Reading an antibody interface on ribosomal protein S30

The surface in question is mostly a set of strands, with neighbouring loops, on the 30S ribosomal protein S30 from Portibacter. An antibody Fv covers it with both chains, VH and VL. Every structure here is computed, and every effect comes from comparing predicted interfaces, with nothing measured.

The target: MKIIIESPFTIDEASDQQIREKLHSLEEFKMNITQVFLYFKIDDGEANKVANCEIEIHLPGPVIFASDANKDFMKSFHSAFTKAKRQFLKRKEVLKSN

The starting design: VH: DVQLQESGPGLVKPSQSLSLTCSVTGYSLNDRGIWNWIRQFPGNKLEWMGYILRFGGTYYNPSLKNRVSITRDTSKNQFFLKLNSVTAEDTARYYCTRDRRAIDYWGQGTLVTVSA VL: DIVMTQSQKFMSTSVGDRVSITCKASQNINGAVAWYQQKPGQSPKLLIYSASTRQTGVPDRFTGSGSGTDFTLTINNMKSEDLADYFCQQYNGDYYTFGAGTKLELK

Predicted complex (target, then binder):
């Protein structure tokens, strides 16, 4: 499973490893994931900077997309990942009922 | 409608650098996608040279021995290929492409001949 | 380095035939395979991605199949406009590699 992470800020090695481990955990479901894209973006709002995390999971059929934002970029990732995993598991249930 | 168009010199002398421009219309380089350079040799063999990501990260074919660089100018919606120290073996048709799930848009391709 | 092998360089066929073009990867690529059609004087055109997903606008007669290391592009009810070069490509690794291509010709 190919993982591409693109970020306007430096991601420390421990965070990078944690992100990659979490994304790789989806492989256990045998859904033929071809690649995963993860994009961080800094949103400078009037009050506070937030990190937006976008996750694209590529597999047969439509891309699974989720995003979330938080001041802490790792929290934005975990929240986006939870949304993506929920969609991913829903697709697994649809394919199983075939 | 997404369109990509290669431009640059069609003839380059050995040991010089090859420089090409890809002009993109109908889609922003800042939108989702991977932006590749791919070449096709006489005899039709395709070789991926590298790509540049949405935020500027680059990846290159290691067989090109660090001769390749890919850059962009998002204000012009263009990305660029530079290939250093060319030889006759670099004679090929050069394509710029967009990749989202796979390579879904190809430029017209530009022939580059390396000859003394 | 992931090598994509198309064992047949040329295939002779007739209009109406069912044609199968094969591609073998040197390692498991998780279905990250695309197929391209290239007609003379034209750029490659995407037909299939993710091993079996047809690109928008590609006729139903083109189907992709396979898993692991063995992949197939099948053309059902071959038409004269399908005479072209066909390339497989993997995108599972850090960088992309292409098969050498298979040229489809009339008998």

Numbering runs sequentially along each chain. Binder residues carry VH or VL, and all others belong to the target.

Q: In the starting design, VL Y96 hydrogen-bonds to K2. What does VL Y96->D do?

A: Predicted binding is improved, and this becomes the current lead. The aspartate forms a salt bridge with K2, while several VH contacts shift. A negative charge probably suits the lysine better than a neutral hydroxyl does.

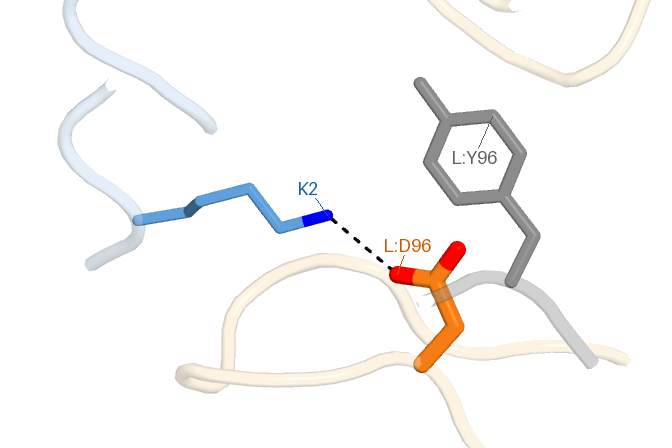
VL Y96->D beside K2, with the old side chain gray, the new one orange and target residues blue. Here and below, any dashes link polar atoms that lie close in one sampled model; the text counts only contacts that most of the models share.

Q: VH R100 only grazes Q35 and F37. What follows from VH R100->T?

A: The variant comes out behind in the prediction. Threonine just brushes H58, and VH I34 and VH Y51 lose touch with I4. The arginine may help position its neighbours, though its own faint contacts explain little.

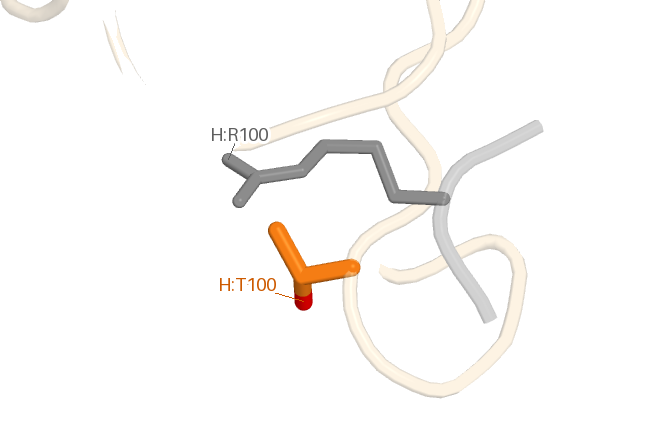
VH R100->T, with no target residue near enough to draw.

Q: VH R32 lies against Y39 and forms salt bridges with E54 and E56, while VH R54 pairs with E6. How does VH R32->Y/R54->Y fare?

A: Predicted binding is much weaker. The variant cannot be placed reliably on the target, so there are no new contacts to read. Lost charge pairing or the bulk of the rings could be responsible, and neither substitution can be blamed alone.

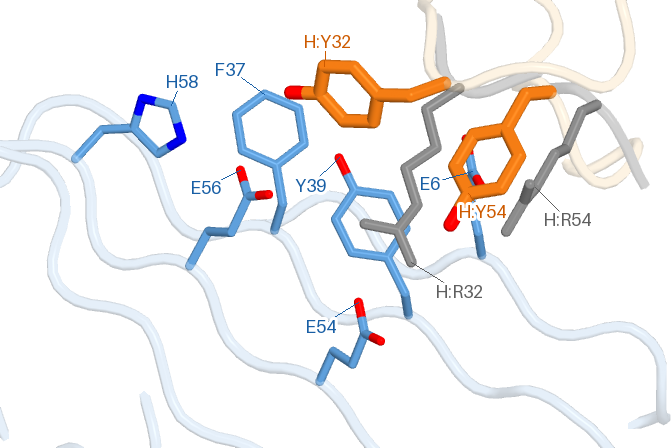
VH R32->Y/R54->Y laid onto the earlier design's pose, with E6, F37, Y39, E54, E56 and H58.

Q: VL N30, in CDR-L1, rests against N32. What about the longer amide of VL N30->Q?

A: It is inferior by the score. Glutamine still meets N32, but VL N92 trades its hydrogen bonds to the I33 and T34 backbone for one with M1. The extra length may disturb the local fit.

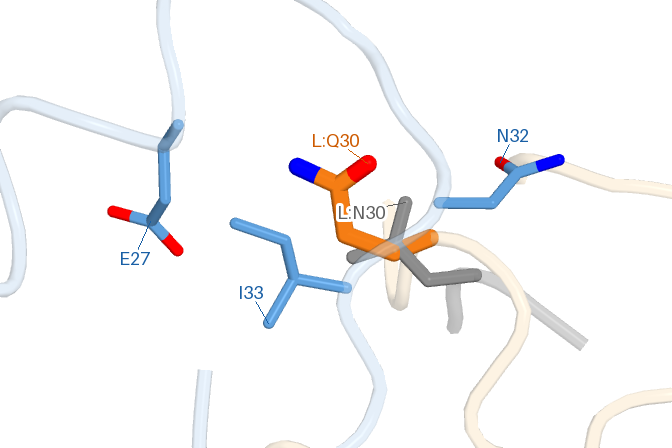
VL N30->Q near E27, N32 and I33.

Q: VH R101, in CDR-H3, leans on H58. What happens with VH R101->L?

A: Predicted binding is essentially unchanged, and the current lead stays. Leucine touches both F37 and H58, while VH R32 loses its bridge to E56. Nonpolar contact seems able to stand in for arginine here.

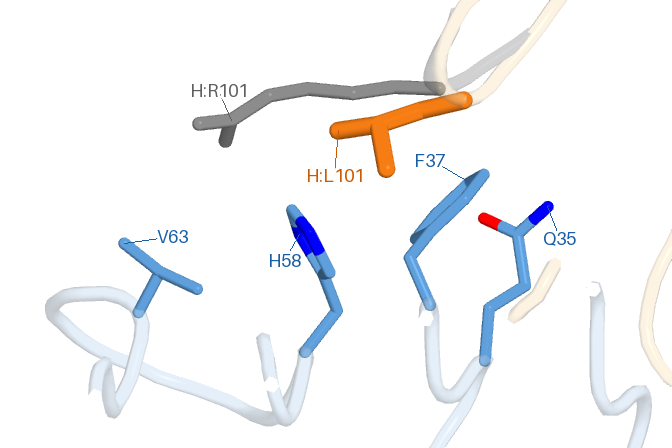
VH R101->L among Q35, F37, H58 and V63.

Q: VL G31 makes only faint contact with T34. Does VL G31->S matter?

A: Predicted binding is stronger, and the serine is carried forward. It reaches P60, and new hydrogen bonds link VL N30 to the I33 backbone and the VH R101 backbone to Q35, though some other polar contacts go. A small side chain plausibly fills space that glycine leaves empty.

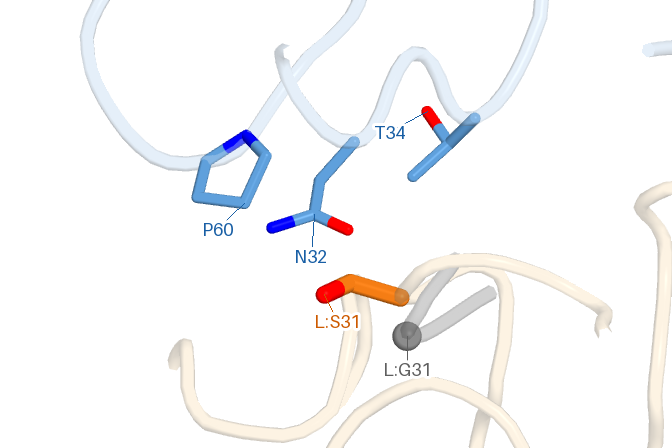
VL G31->S with N32, T34 and P60.

Q: The ring of VH F55 spans E6, S7 and P8. What is the effect of VH F55->T?

A: Predicted binding is reduced, so phenylalanine stays. Threonine keeps E6 and S7 but falls short of P8. Aromatic rings often sit well against proline, and losing that contact is the likely cost.

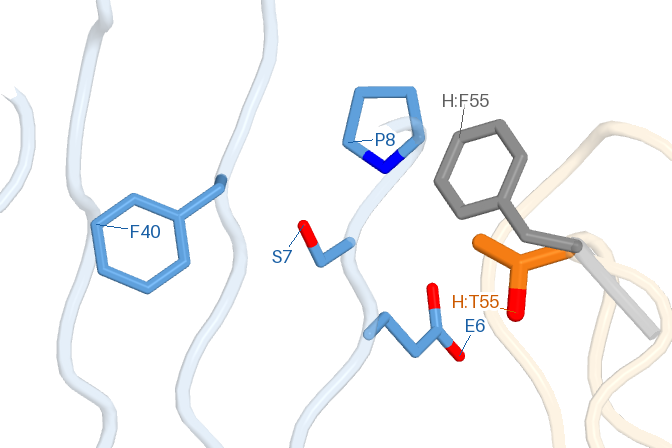
VH F55->T with E6, S7, P8 and F40.

Q: In the current lead, VH R32 touches Y39 and pairs with E54. Where does VH R32->K land?

A: About level in the prediction, so arginine is retained. Lysine keeps both contacts and adds a salt bridge to E56. Either long, positive side chain appears to suit this acidic patch.

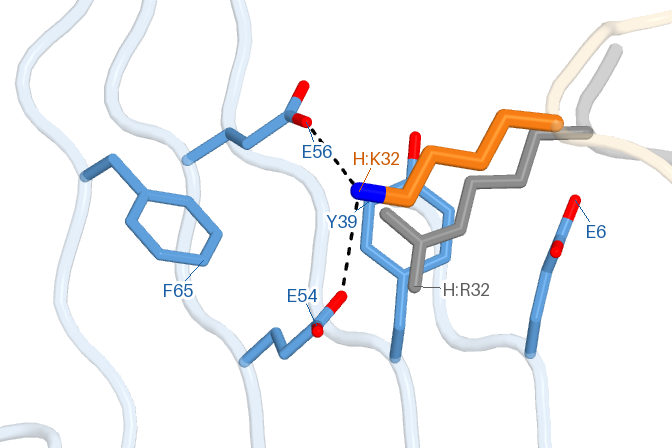
VH R32->K with E6, Y39, E54, E56 and F65.

Q: VL N92 makes backbone-to-backbone hydrogen bonds with M1 and K2. What comes of VL N92->Y?

A: This one comes out ahead in the prediction and becomes the current lead. Tyrosine preserves the backbone bond with K2, lies against M1 and E27, and hydrogen-bonds to E27 and the M1 backbone. Its ring and hydroxyl probably use surface that asparagine cannot reach.

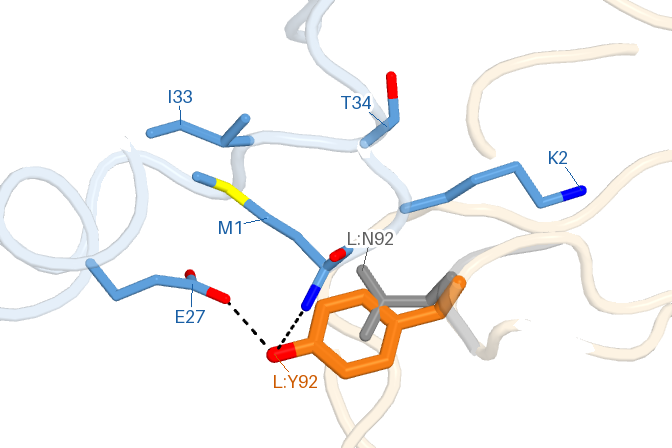
VL N92->Y with M1, K2, E27, I33 and T34.

Q: VH R54 lies against E6 and forms a salt bridge with it. How does VH R54->I compare?

A: Predicted binding holds about steady, and the substitution is not kept. Isoleucine still touches E6 and hydrogen-bonds to it through the backbone. The salt bridge therefore looks dispensable.

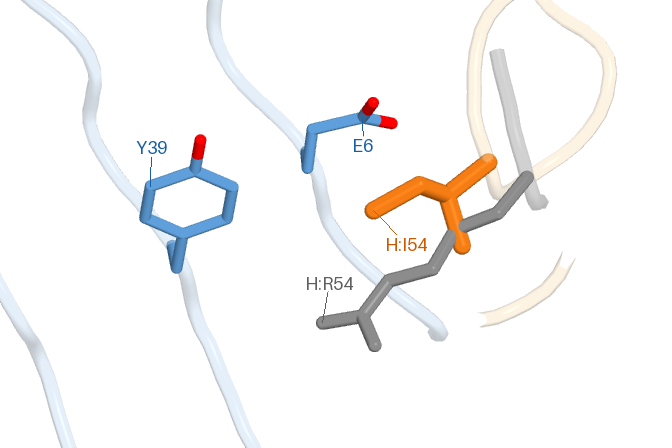
VH R54->I beside E6 and Y39.

Q: VH F55 still covers E6, S7 and P8. What does the hydroxyl added by VH F55->Y bring?

A: There is no clear difference by the score, and phenylalanine remains. Tyrosine covers the same residues. Set beside the threonine result, this suggests that the ring is what counts.

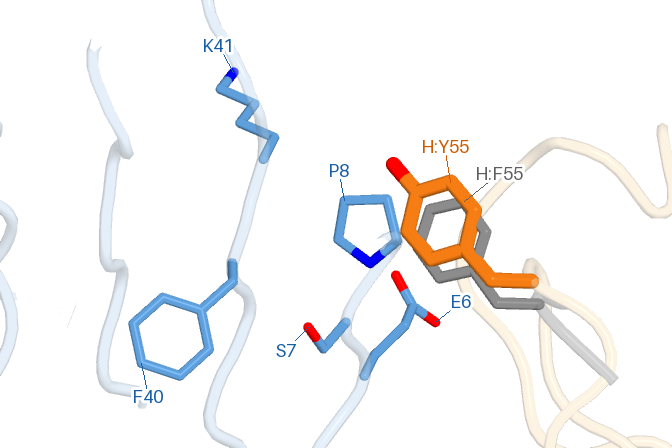
VH F55->Y with E6, S7, P8, F40 and K41.

Q: VL S31 touches P60, while VL T53 has no consistent target contact. What of VL S31->A/T53->D?

A: The pair is superior by the score, and both are carried forward. Alanine meets N32 and P60, and aspartate rests on P60 and hydrogen-bonds to the G61 backbone. VH R101 also gains the L59 and G61 backbone and V63. A closer hold on this loop is the likely reason, but the credit cannot be divided.

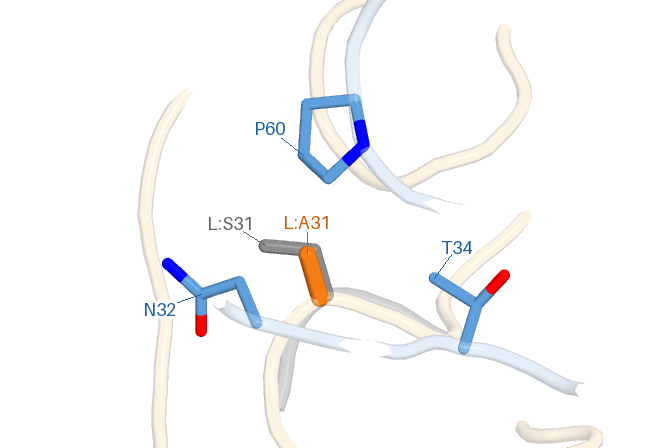
VL S31->A with N32, T34 and P60.

Q: VH R54 remains paired with E6. What does a neutral amide do in VH R54->N?

A: Predicted binding barely moves, leaving the current lead in place. Asparagine touches E6 and hydrogen-bonds to it by both side chain and backbone. As with isoleucine, other contacts with E6 seem to make up for the charge.

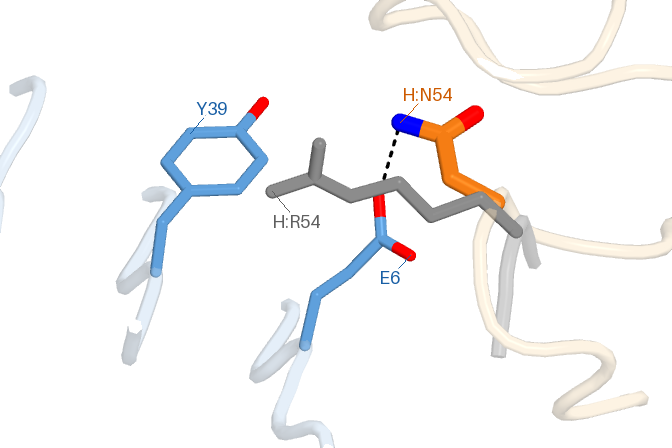
VH R54->N beside E6 and Y39.

Q: VH I34 sits against the hydrophobic I4 and F37. Is its isomer any different, as in VH I34->L?

A: The prediction is much the same, and isoleucine stays. Leucine keeps I4 but loses F37, which suggests some tolerance in shape among aliphatic side chains here.

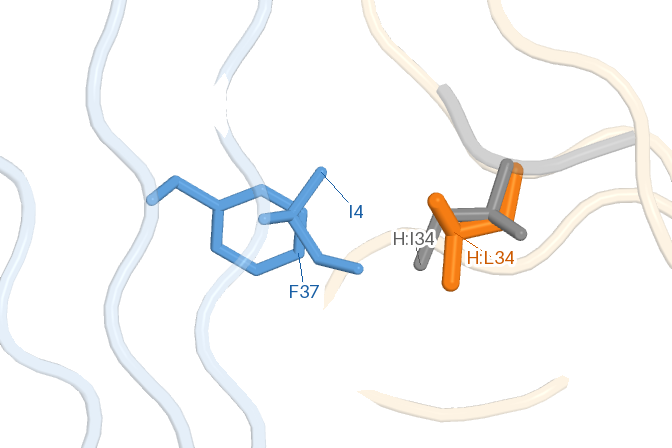
VH I34->L with I4 and F37.

Q: VH L53 is in contact with I4 and E6. What results from VH L53->E?

A: Predicted binding is weaker, so leucine stays. Glutamate loses I4 and brings a negative charge close to E6, while VH Y51 and VH R101 also shed contacts. Repulsion and lost hydrophobic contact probably both contribute.

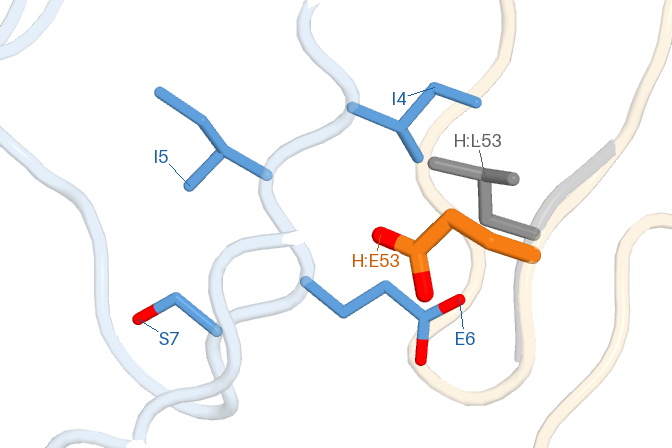
VH L53->E with I4, I5, E6 and S7.

The best design overall combines VL G31->A/T53->D/N92->Y/Y96->D with the original VH. Its predicted binding is far stronger than that of the start, and its interface is modelled with confidence.

Its sequence: VH: DVQLQESGPGLVKPSQSLSLTCSVTGYSLNDRGIWNWIRQFPGNKLEWMGYILRFGGTYYNPSLKNRVSITRDTSKNQFFLKLNSVTAEDTARYYCTRDRRAIDYWGQGTLVTVSA VL: DIVMTQSQKFMSTSVGDRVSITCKASQNINAAVAWYQQKPGQSPKLLIYSASDRQTGVPDRFTGSGSGTDFTLTINNMKSEDLADYFCQQYYGDYDTFGAGTKLELK

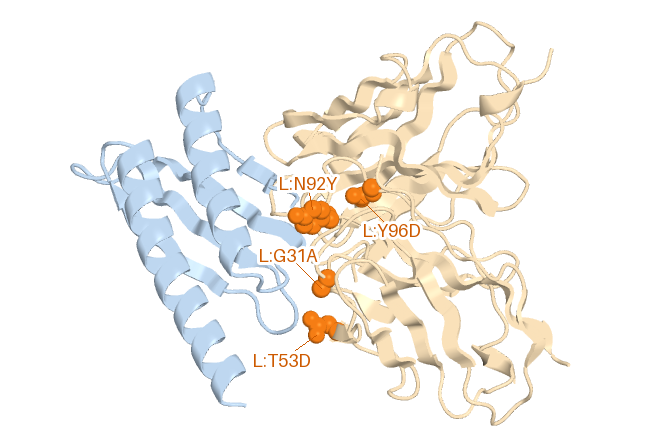
The whole final complex, with the target pale blue, the binder pale orange and side chains that differ from the start as orange spheres.

What, then, does this target want? On the VL side, the predictions favor an acid at VL 96 facing K2, and a tyrosine at VL 92 reaching M1 and E27. Around P60 and G61 they favor a small side chain over glycine at VL 31, with alanine there and aspartate at VL 53 supported only as a pair.

On the VH side, they favor aliphatic residues at VH 34 and VH 53 over I4, and an aromatic ring at VH 55 against P8. Arginine and lysine serve alike at VH 32, facing E54 and E56. VH 54 and VH 101 each tolerate losing their charge.

The predictions argue against an acid at VH 53 beside E6, threonine at VH 55 or VH 100, glutamine at VL 30, and tyrosines at VH 32 and VH 54 together.